# Nanobody design against a Fusobacterium metallohydrolase

The target is a D-Ala-D-Ala carboxypeptidase family metallohydrolase from Fusobacterium.

Target sequence: MKKSYFTVEEISRSEMANKSNIKNIPNRLELHNIETITIPQMNIIREFLGVPIIVNSGYRCKELNRKVGGVYNSKHLEGLAVDGIPKGLNLRECWNKLRDSKYASLLDQCILYEKRGFIHFGFTVGIPRQQFFEK

Starting nanobody, numbered sequentially rather than by an antibody scheme: QVQLQESGGGLEQPGGSLRLSCATSGVTSDVAQMGWYRQAPGKQRELVATFIFEEFEGYADFVEGRFTISRDNAKNTVYLQMNGLRPEDTAVYYCHALIFLRGKKKNVTYWGQGTQVTVSS

Predicted starting complex, target first:
């Protein structure tokens, strides 16, 4: 039996949205992306890394994205990105392990924010670019 | 060397059906994705349906339950059953494989030559 480690609620949860009275609710297409691309692929990544991944930021509506200083074409706006924190492993080691595996093929962009303490997992409906880099 | 050969395209009426086949050869054990993309004139190539690590099936939103991906591992063949065809399904359909090459630690994309599907209005 396969289980999901992530839910739409978890991917859409934002303390900043709550504090700012922003309704961070994905529309039909964004929800489709979350349910059919982001969650299933994050489940595969979670299984591969073997540690929990805490969702720091997932889906962002336009208002929330502006509030947190996100770029205008952010994949978070489409429900195609998760900023996550692997627990129990070194962040750089997780990023390296993913880059050097067949699972790199799931990712359009995978960005290591080592000083800020998270990994950005970026997905696409198209052909993944498999771009691994640091910021 | 990996080879993908599509067949089964053709001309159909709206509401009709076609079954596309993709014969594969040279594929080893590290298949990350195997499935179907399509490209209509003047449009970008887009996902139709794919297997992901032989565990999951992904379908594009526009499929709306009309297409089903399947495979026969004994024949090394992947299929796309296309039902309820519409004129907007007219495109070249490409077999697609994403394969991890362990020696290079790299995922590599392979495409077939494509098969034309035309749905008359």
């Amino acid at each position: 039996m396969k289980k999901s480690y992530f839910t739409v609620e978890e991917i859409s949860r934002s303390e900043m949205a709550n504090k700012s009275n922003i309704k961070n609710i994905p529309n039909r297409l964004e929800l489709h992306n979350i349910e059919t691309i982001t969650i299933p692929q994050m489940n595969i990544i979670r299984e591969f890394l073997g540690v929990p991944i805490i969702v720091n930021s997932g889906y962002r509506c336009k208002e929330l994205n502006r509030k947190v200083g996100g770029v205008y074409n952010s994949k978070h706006l489409e429900g195609l990105a998760v900023d996550g924190i692997p627990k129990g492993l070194n962040l750089r080691e997780c990023w390296n392990k993913l880059r050097d595996s067949k699972y790199a093929s799931l990712l359009d962009q995978c960005i290591l924010y080592e000083k800020r303490g998270f990994i950005h997992f970026g997905f696409t409906v198209g052909i993944p670019r498999q771009q691994f880099f640091e910021k | 060397q990996v080879q993908l050969q599509e067949s089964g395209g053709g001309l159909e009426q709206p509401g009709g059906s076609l079954r596309l086949s993709c014969a594969t050869s040279g594929v080893t054990s590290d298949v990350a994705q195997m499935g179907w993309y399509r490209q209509a004139p003047g449009k970008q190539r887009e996902l139709v349906a794919t297997f992901i690590f032989e565990e999951f099936e992904g379908y594009a939103d526009f499929v709306e339950g009309r297409f089903t991906i399947s495979r026969d591992n004994a024949k090394n063949t992947v299929y796309l059953q296309m039902n309820g065809l519409r004129p907007e399904d007219t495109a070249v359909y490409y077999c697609h494989a994403l394969i991890f090459l362990r020696g290079k630690k790299k995922n590599v994309t392979y495409w077939g030559q494509g098969t034309q599907v035309t749905v008359s209005s």

All structures and binding outcomes here are computed predictions, not measurements.

## Trial 1: Q to L at position 33

In the binder's CDR1, Q33 only grazes target S105. Leucine is predicted to impair binding, so the starting design remains the running best. The variant cannot be placed reliably on the target, which leaves the cause open.

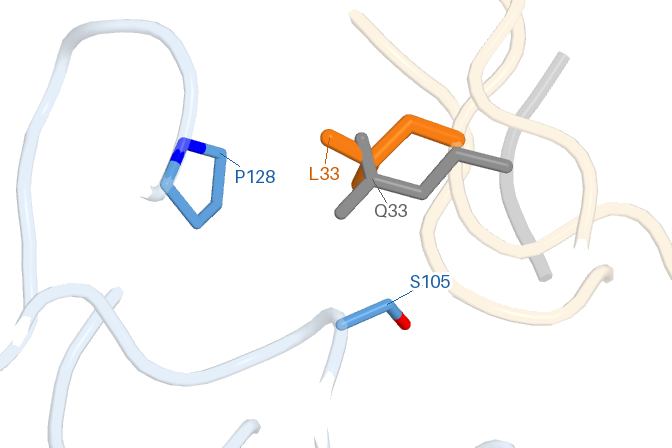
Q to L at position 33, with the old side chain gray, the new one orange, and target S105 and P128 blue. The close-ups each come from a single predicted structure, whose polar contacts are dashed; the discussion ignores those that don't recur across predictions.

## Trial 2: G to L at position 58

G58, in CDR2, makes no consistent contact with the target. Leucine brings a large predicted gain and joins the running best.

L58 packs against target T36 and I37, probably covering nonpolar surface that glycine leaves bare. Elsewhere, binder D30 gains a salt bridge to target K102, binder L47 meets target V125, and binder E55 replaces F53 against target I44.

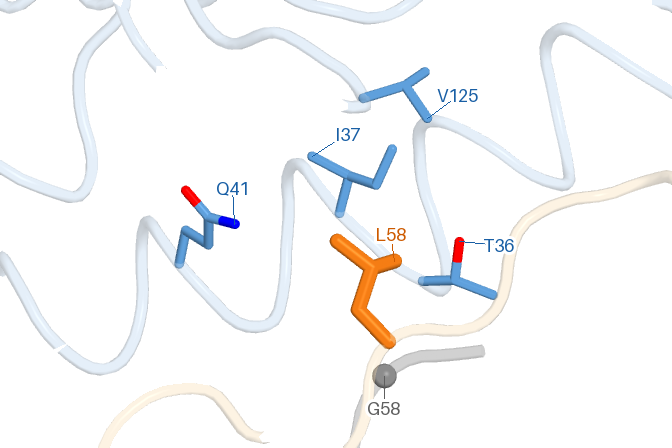
G to L at position 58, with target T36, I37, Q41 and V125.

## Trial 3: Q to F at position 33

Binder Q33 now brushes target P128. With phenylalanine, predicted affinity falls sharply, and glutamine stays.

The ring reaches target L106, but binder L47, E55 and F56 lose their packing against target V125, I44 and P40, respectively. Both hydrophobic replacements fare worse, suggesting that this position suits a polar side chain.

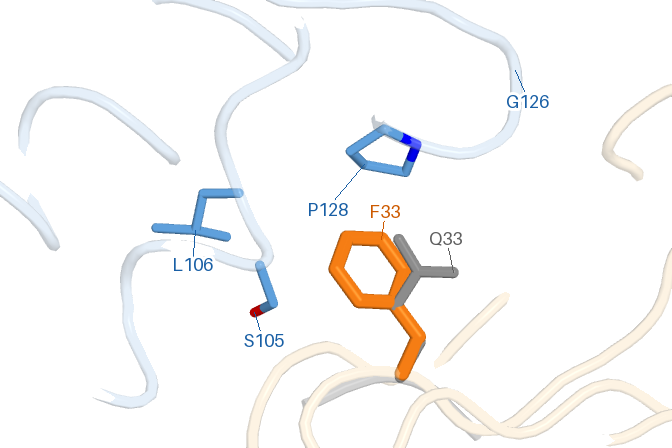
Q to F at position 33, with target S105, L106, G126 and P128.

## Trial 4: N to F at position 107

In CDR3, N107 lies against target S105 and Q130 and hydrogen-bonds to Q130 and the K102 backbone. The phenylalanine variant is predicted to bind worse and is dropped.

The binder docks differently, with F107 against target K102, Y103 and L106 and a backbone hydrogen bond to S105. The ring may be too bulky for the original arrangement.

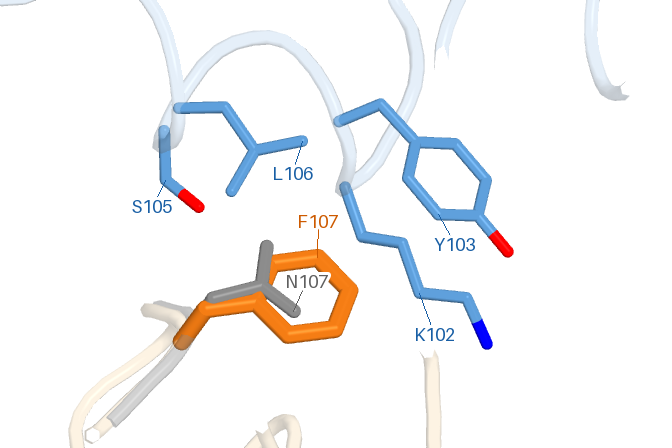
N to F at position 107, with the old binder laid onto the new pose beside target K102, Y103, S105 and L106.

## Trial 5: L to S at position 58

Binder L58 rests on target T36 and I37. Serine causes a large predicted loss, so leucine is retained.

S58 hardly reaches either residue, and binder E55 loses contact with target I44. A small polar side chain apparently cannot cover this patch.

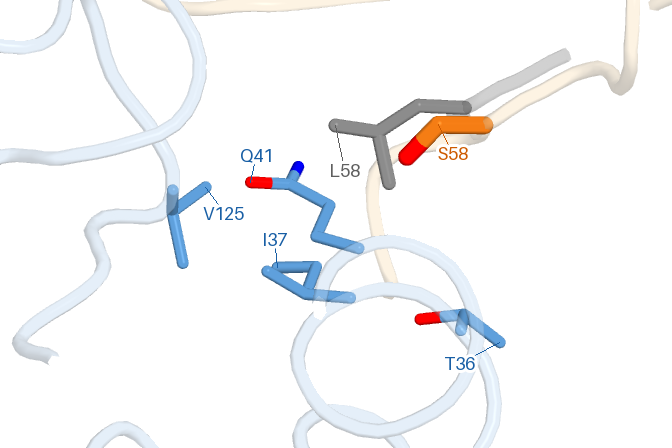
L to S at position 58, with target T36, I37, Q41 and V125.

## Trial 6: F to Y at position 100

F100, in CDR3, sits against target S101 and K102. Tyrosine is predicted to improve binding and is carried forward.

Y100 keeps that packing and adds a hydrogen bond to the backbone of target D100, plausibly through its hydroxyl. The gain comes although binder L58 loses contact with target T36 and binder N107 loses its bond to target K102.

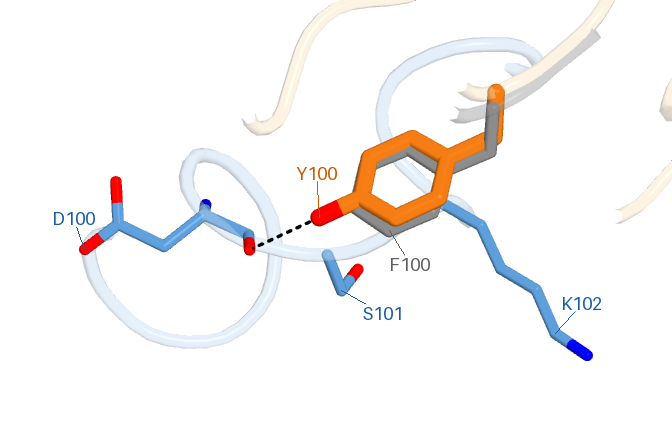
F to Y at position 100, with target D100, S101 and K102.

## Trial 7: F to Y at position 56

In CDR2, F56 lies along a target helix at P40, Q41 and I44. Predicted affinity rises with tyrosine, which enters the running best.

Y56 preserves the packing and hydrogen-bonds to target Q41 and the T36 backbone, so its hydroxyl seems to find polar partners beside a nonpolar patch. Among other shifts, binder Q33 bonds to the backbone of target G126, and binder L58 regains target T36.

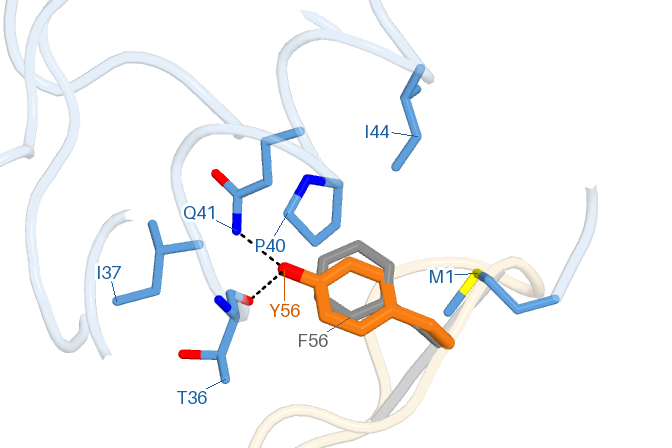
F to Y at position 56, with target T36, P40, Q41 and I44.

## Trial 8: L to V at position 58

Binder L58 again spans target T36 and I37. Valine is predicted to bind worse and is not kept.

V58 packs against only I37, and binder Y37 loses its hydrogen bond to the backbone of target G126. Valine is hydrophobic but probably too short.

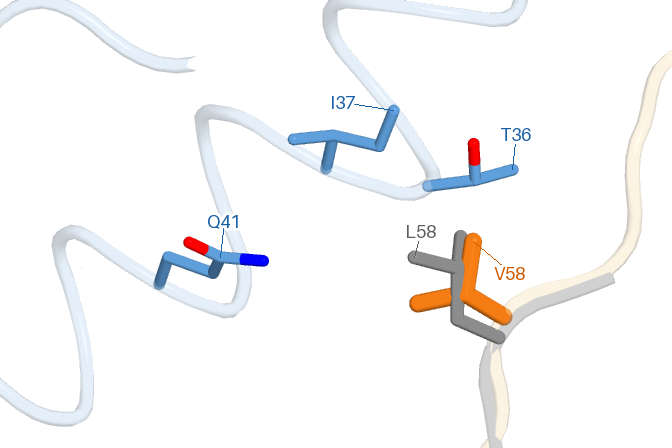
L to V at position 58, with target T36, I37 and Q41.

## Trial 9: F to Y at position 53

F53, in CDR2, nestles against target K102, Y103 and L106. Tyrosine leaves predicted binding about the same, so phenylalanine stays.

Y53 holds those contacts and adds hydrogen bonds to target S105 and the K102 backbone. These may only repay the cost of taking the hydroxyl out of water.

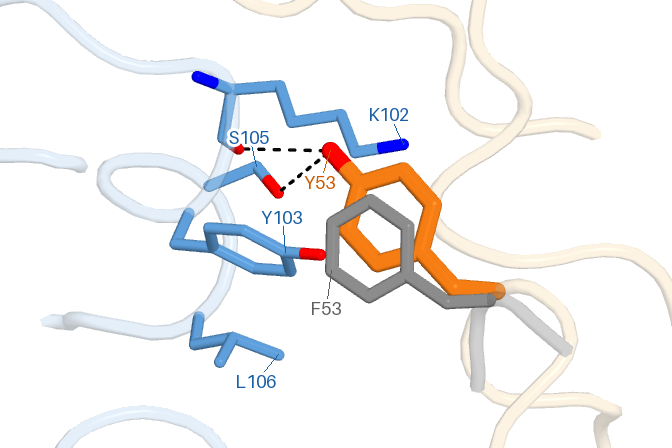
F to Y at position 53, with target K102, Y103, S105 and L106.

## Trial 10: N to I at position 107

Binder N107 now touches target S105 and Q130, hydrogen-bonding to the latter. Predicted affinity is essentially unchanged with isoleucine, and the running best stands.

I107 contacts S105 and makes a backbone hydrogen bond with Q130. Given trial 4, size or shape may matter more here than polarity.

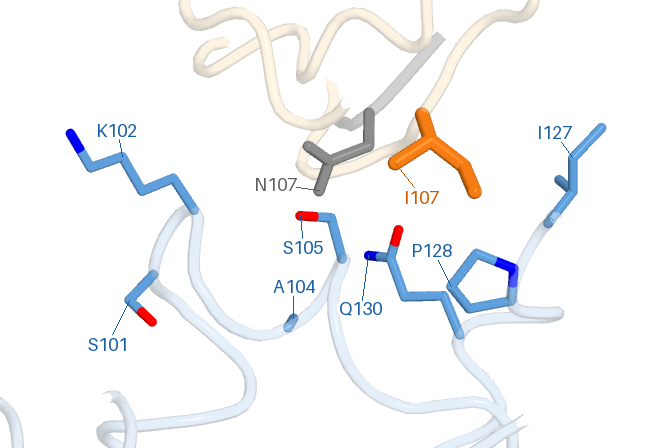
N to I at position 107, with target K102, S105, P128 and Q130.

## Trial 11: L to F at position 58

Binder L58 covers target T36 and I37. With phenylalanine, predicted affinity decreases, and the mutation is discarded.

F58 touches both residues and also target V125, but binder Y37 and Y56 lose their hydrogen bonds to the target backbone at G126 and T36, respectively. The larger ring may push its neighbours out of place.

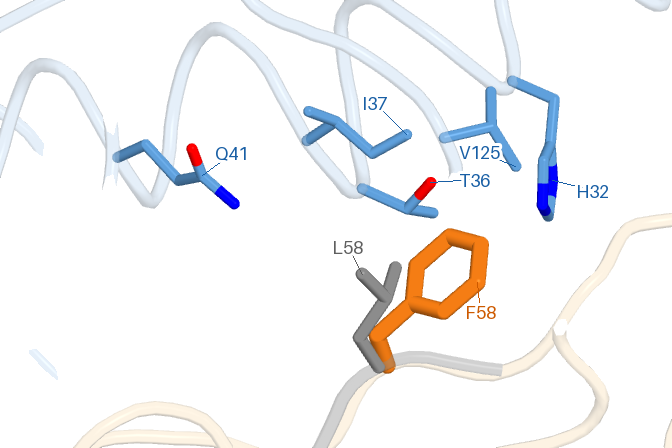
L to F at position 58, with target H32, T36, I37, Q41 and V125.

## Trial 12: Y to Q at position 100

Binder Y100 packs against target S101 and K102 and bonds to the backbone of target D100. Glutamine is predicted to impair binding severely, so tyrosine remains.

No dependable pose emerges from which to read new contacts. Loss of the aromatic ring is a plausible cause.

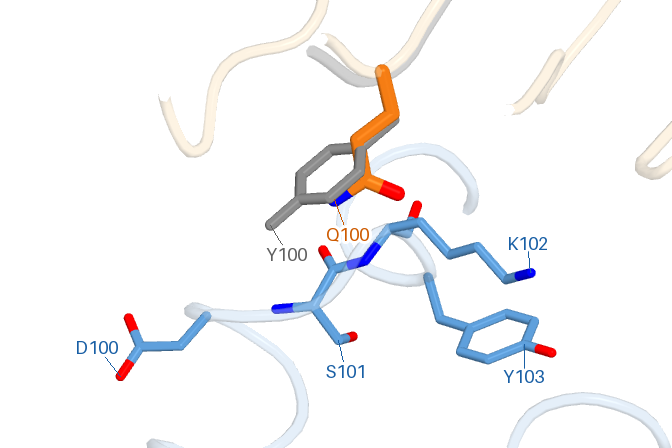
Y to Q at position 100, with the variant laid onto the earlier pose beside target D100, S101, K102 and Y103.

## Trial 13: Y to F at position 59

Y59, in CDR2, makes a backbone hydrogen bond to target H32. Predicted binding holds steady with phenylalanine, which is not adopted. F59 makes the same bond, so the hydroxyl appears dispensable.

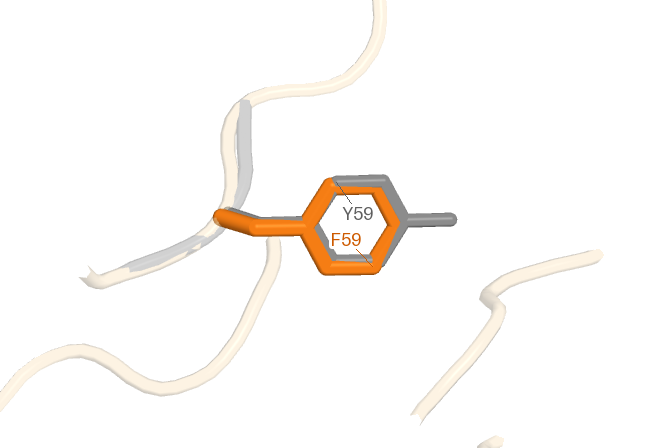
Y to F at position 59, with no target residue near enough to draw.

## Trial 14: E to H at position 55

Binder E55 leans on target I44. The histidine variant is predicted to bind about equally well, and glutamate stays.

H55 keeps that contact and adds a hydrogen bond to target Y103. The negative charge therefore seems unnecessary.

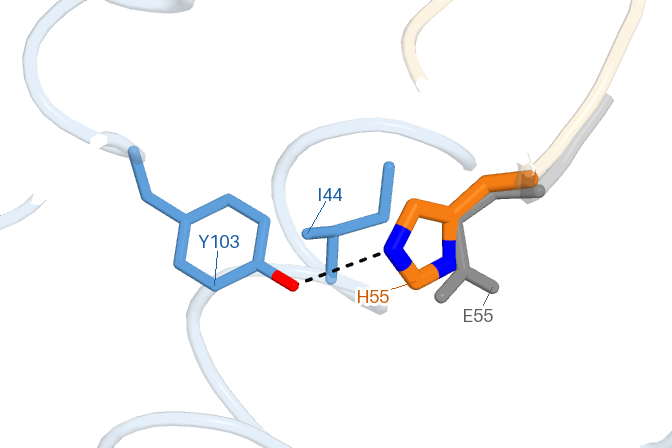
E to H at position 55, with target I44 and Y103.

## Trial 15: L to M at position 98

In CDR3, L98 only skims target S105 and P128. Methionine makes no clear difference to predicted affinity and is left out.

M98 packs against S105, and binder N107 regains its bond to target K102, but binder Q33 loses its bond to target G126. These changes may cancel.

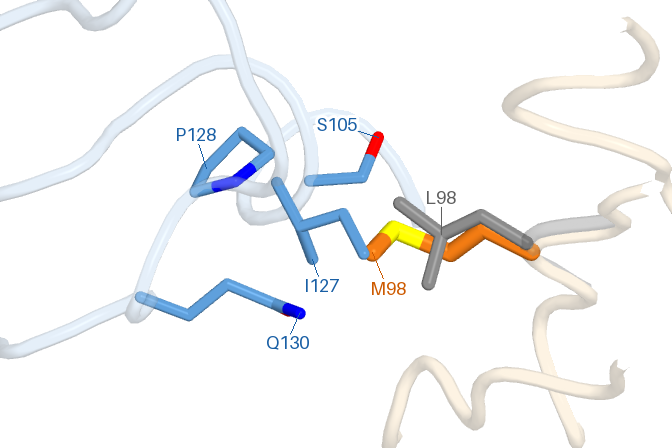
L to M at position 98, with target S105, I127, P128 and Q130.

## Trial 16: Y to W at position 100

Binder Y100 still lies on target S101 and K102, bonded to the backbone of target D100. Tryptophan gives neither a clear predicted gain nor a loss, so the running best is unchanged.

W100 retains the packing without the hydrogen bond. Its broader ring may compensate, which would explain why it matches tyrosine while phenylalanine falls short.

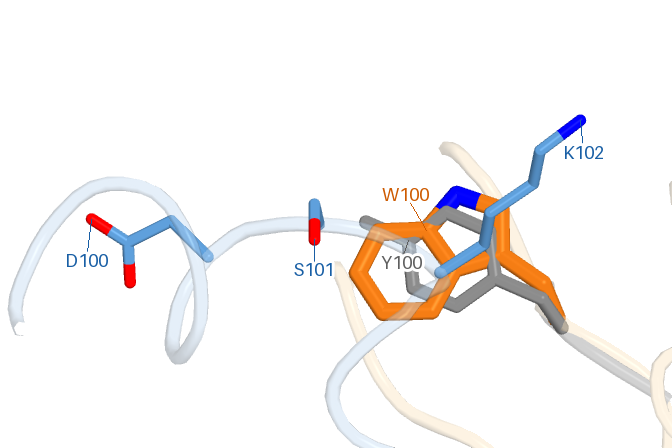
Y to W at position 100, with target D100, S101 and K102.

## The final design

The best design overall carries three mutations: G to L at position 58, F to Y at position 100, and F to Y at position 56. It is predicted to bind far better than the starting nanobody, with a confidently modelled interface.

Final sequence: QVQLQESGGGLEQPGGSLRLSCATSGVTSDVAQMGWYRQAPGKQRELVATFIFEEYELYADFVEGRFTISRDNAKNTVYLQMNGLRPEDTAVYYCHALIYLRGKKKNVTYWGQGTQVTVSS

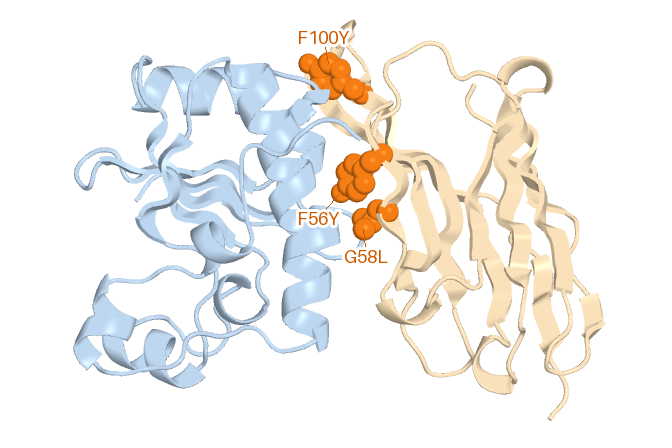
The final complex, with the target pale blue, the binder pale orange, and the side chains that differ from the start as orange spheres.

## What this target wants from a binder

The predictions favor a medium-sized hydrophobic side chain at binder position 58, against target T36 and I37, where leucine beats glycine, serine, valine and phenylalanine. At position 56 they favor tyrosine, which combines packing on target P40, Q41 and I44 with hydrogen bonds. Position 100 does best with tyrosine or tryptophan over target S101 and K102.

The modelled interface also rests on binder F53 against target K102, Y103 and L106, and on residues never varied here. Binder Y37, H96 and W111 gather around target I127, while binder D30 and D61 form salt bridges with target K102 and R28, respectively. Binder positions 53, 55, 59, 98 and 107 each tolerate a substitution without predicted benefit.

The predictions disfavor leucine or phenylalanine at binder position 33, phenylalanine at 107, glutamine at 100, and undersized or oversized side chains at 58. An added contact alone does not ensure a predicted gain, especially when existing ones are lost in exchange.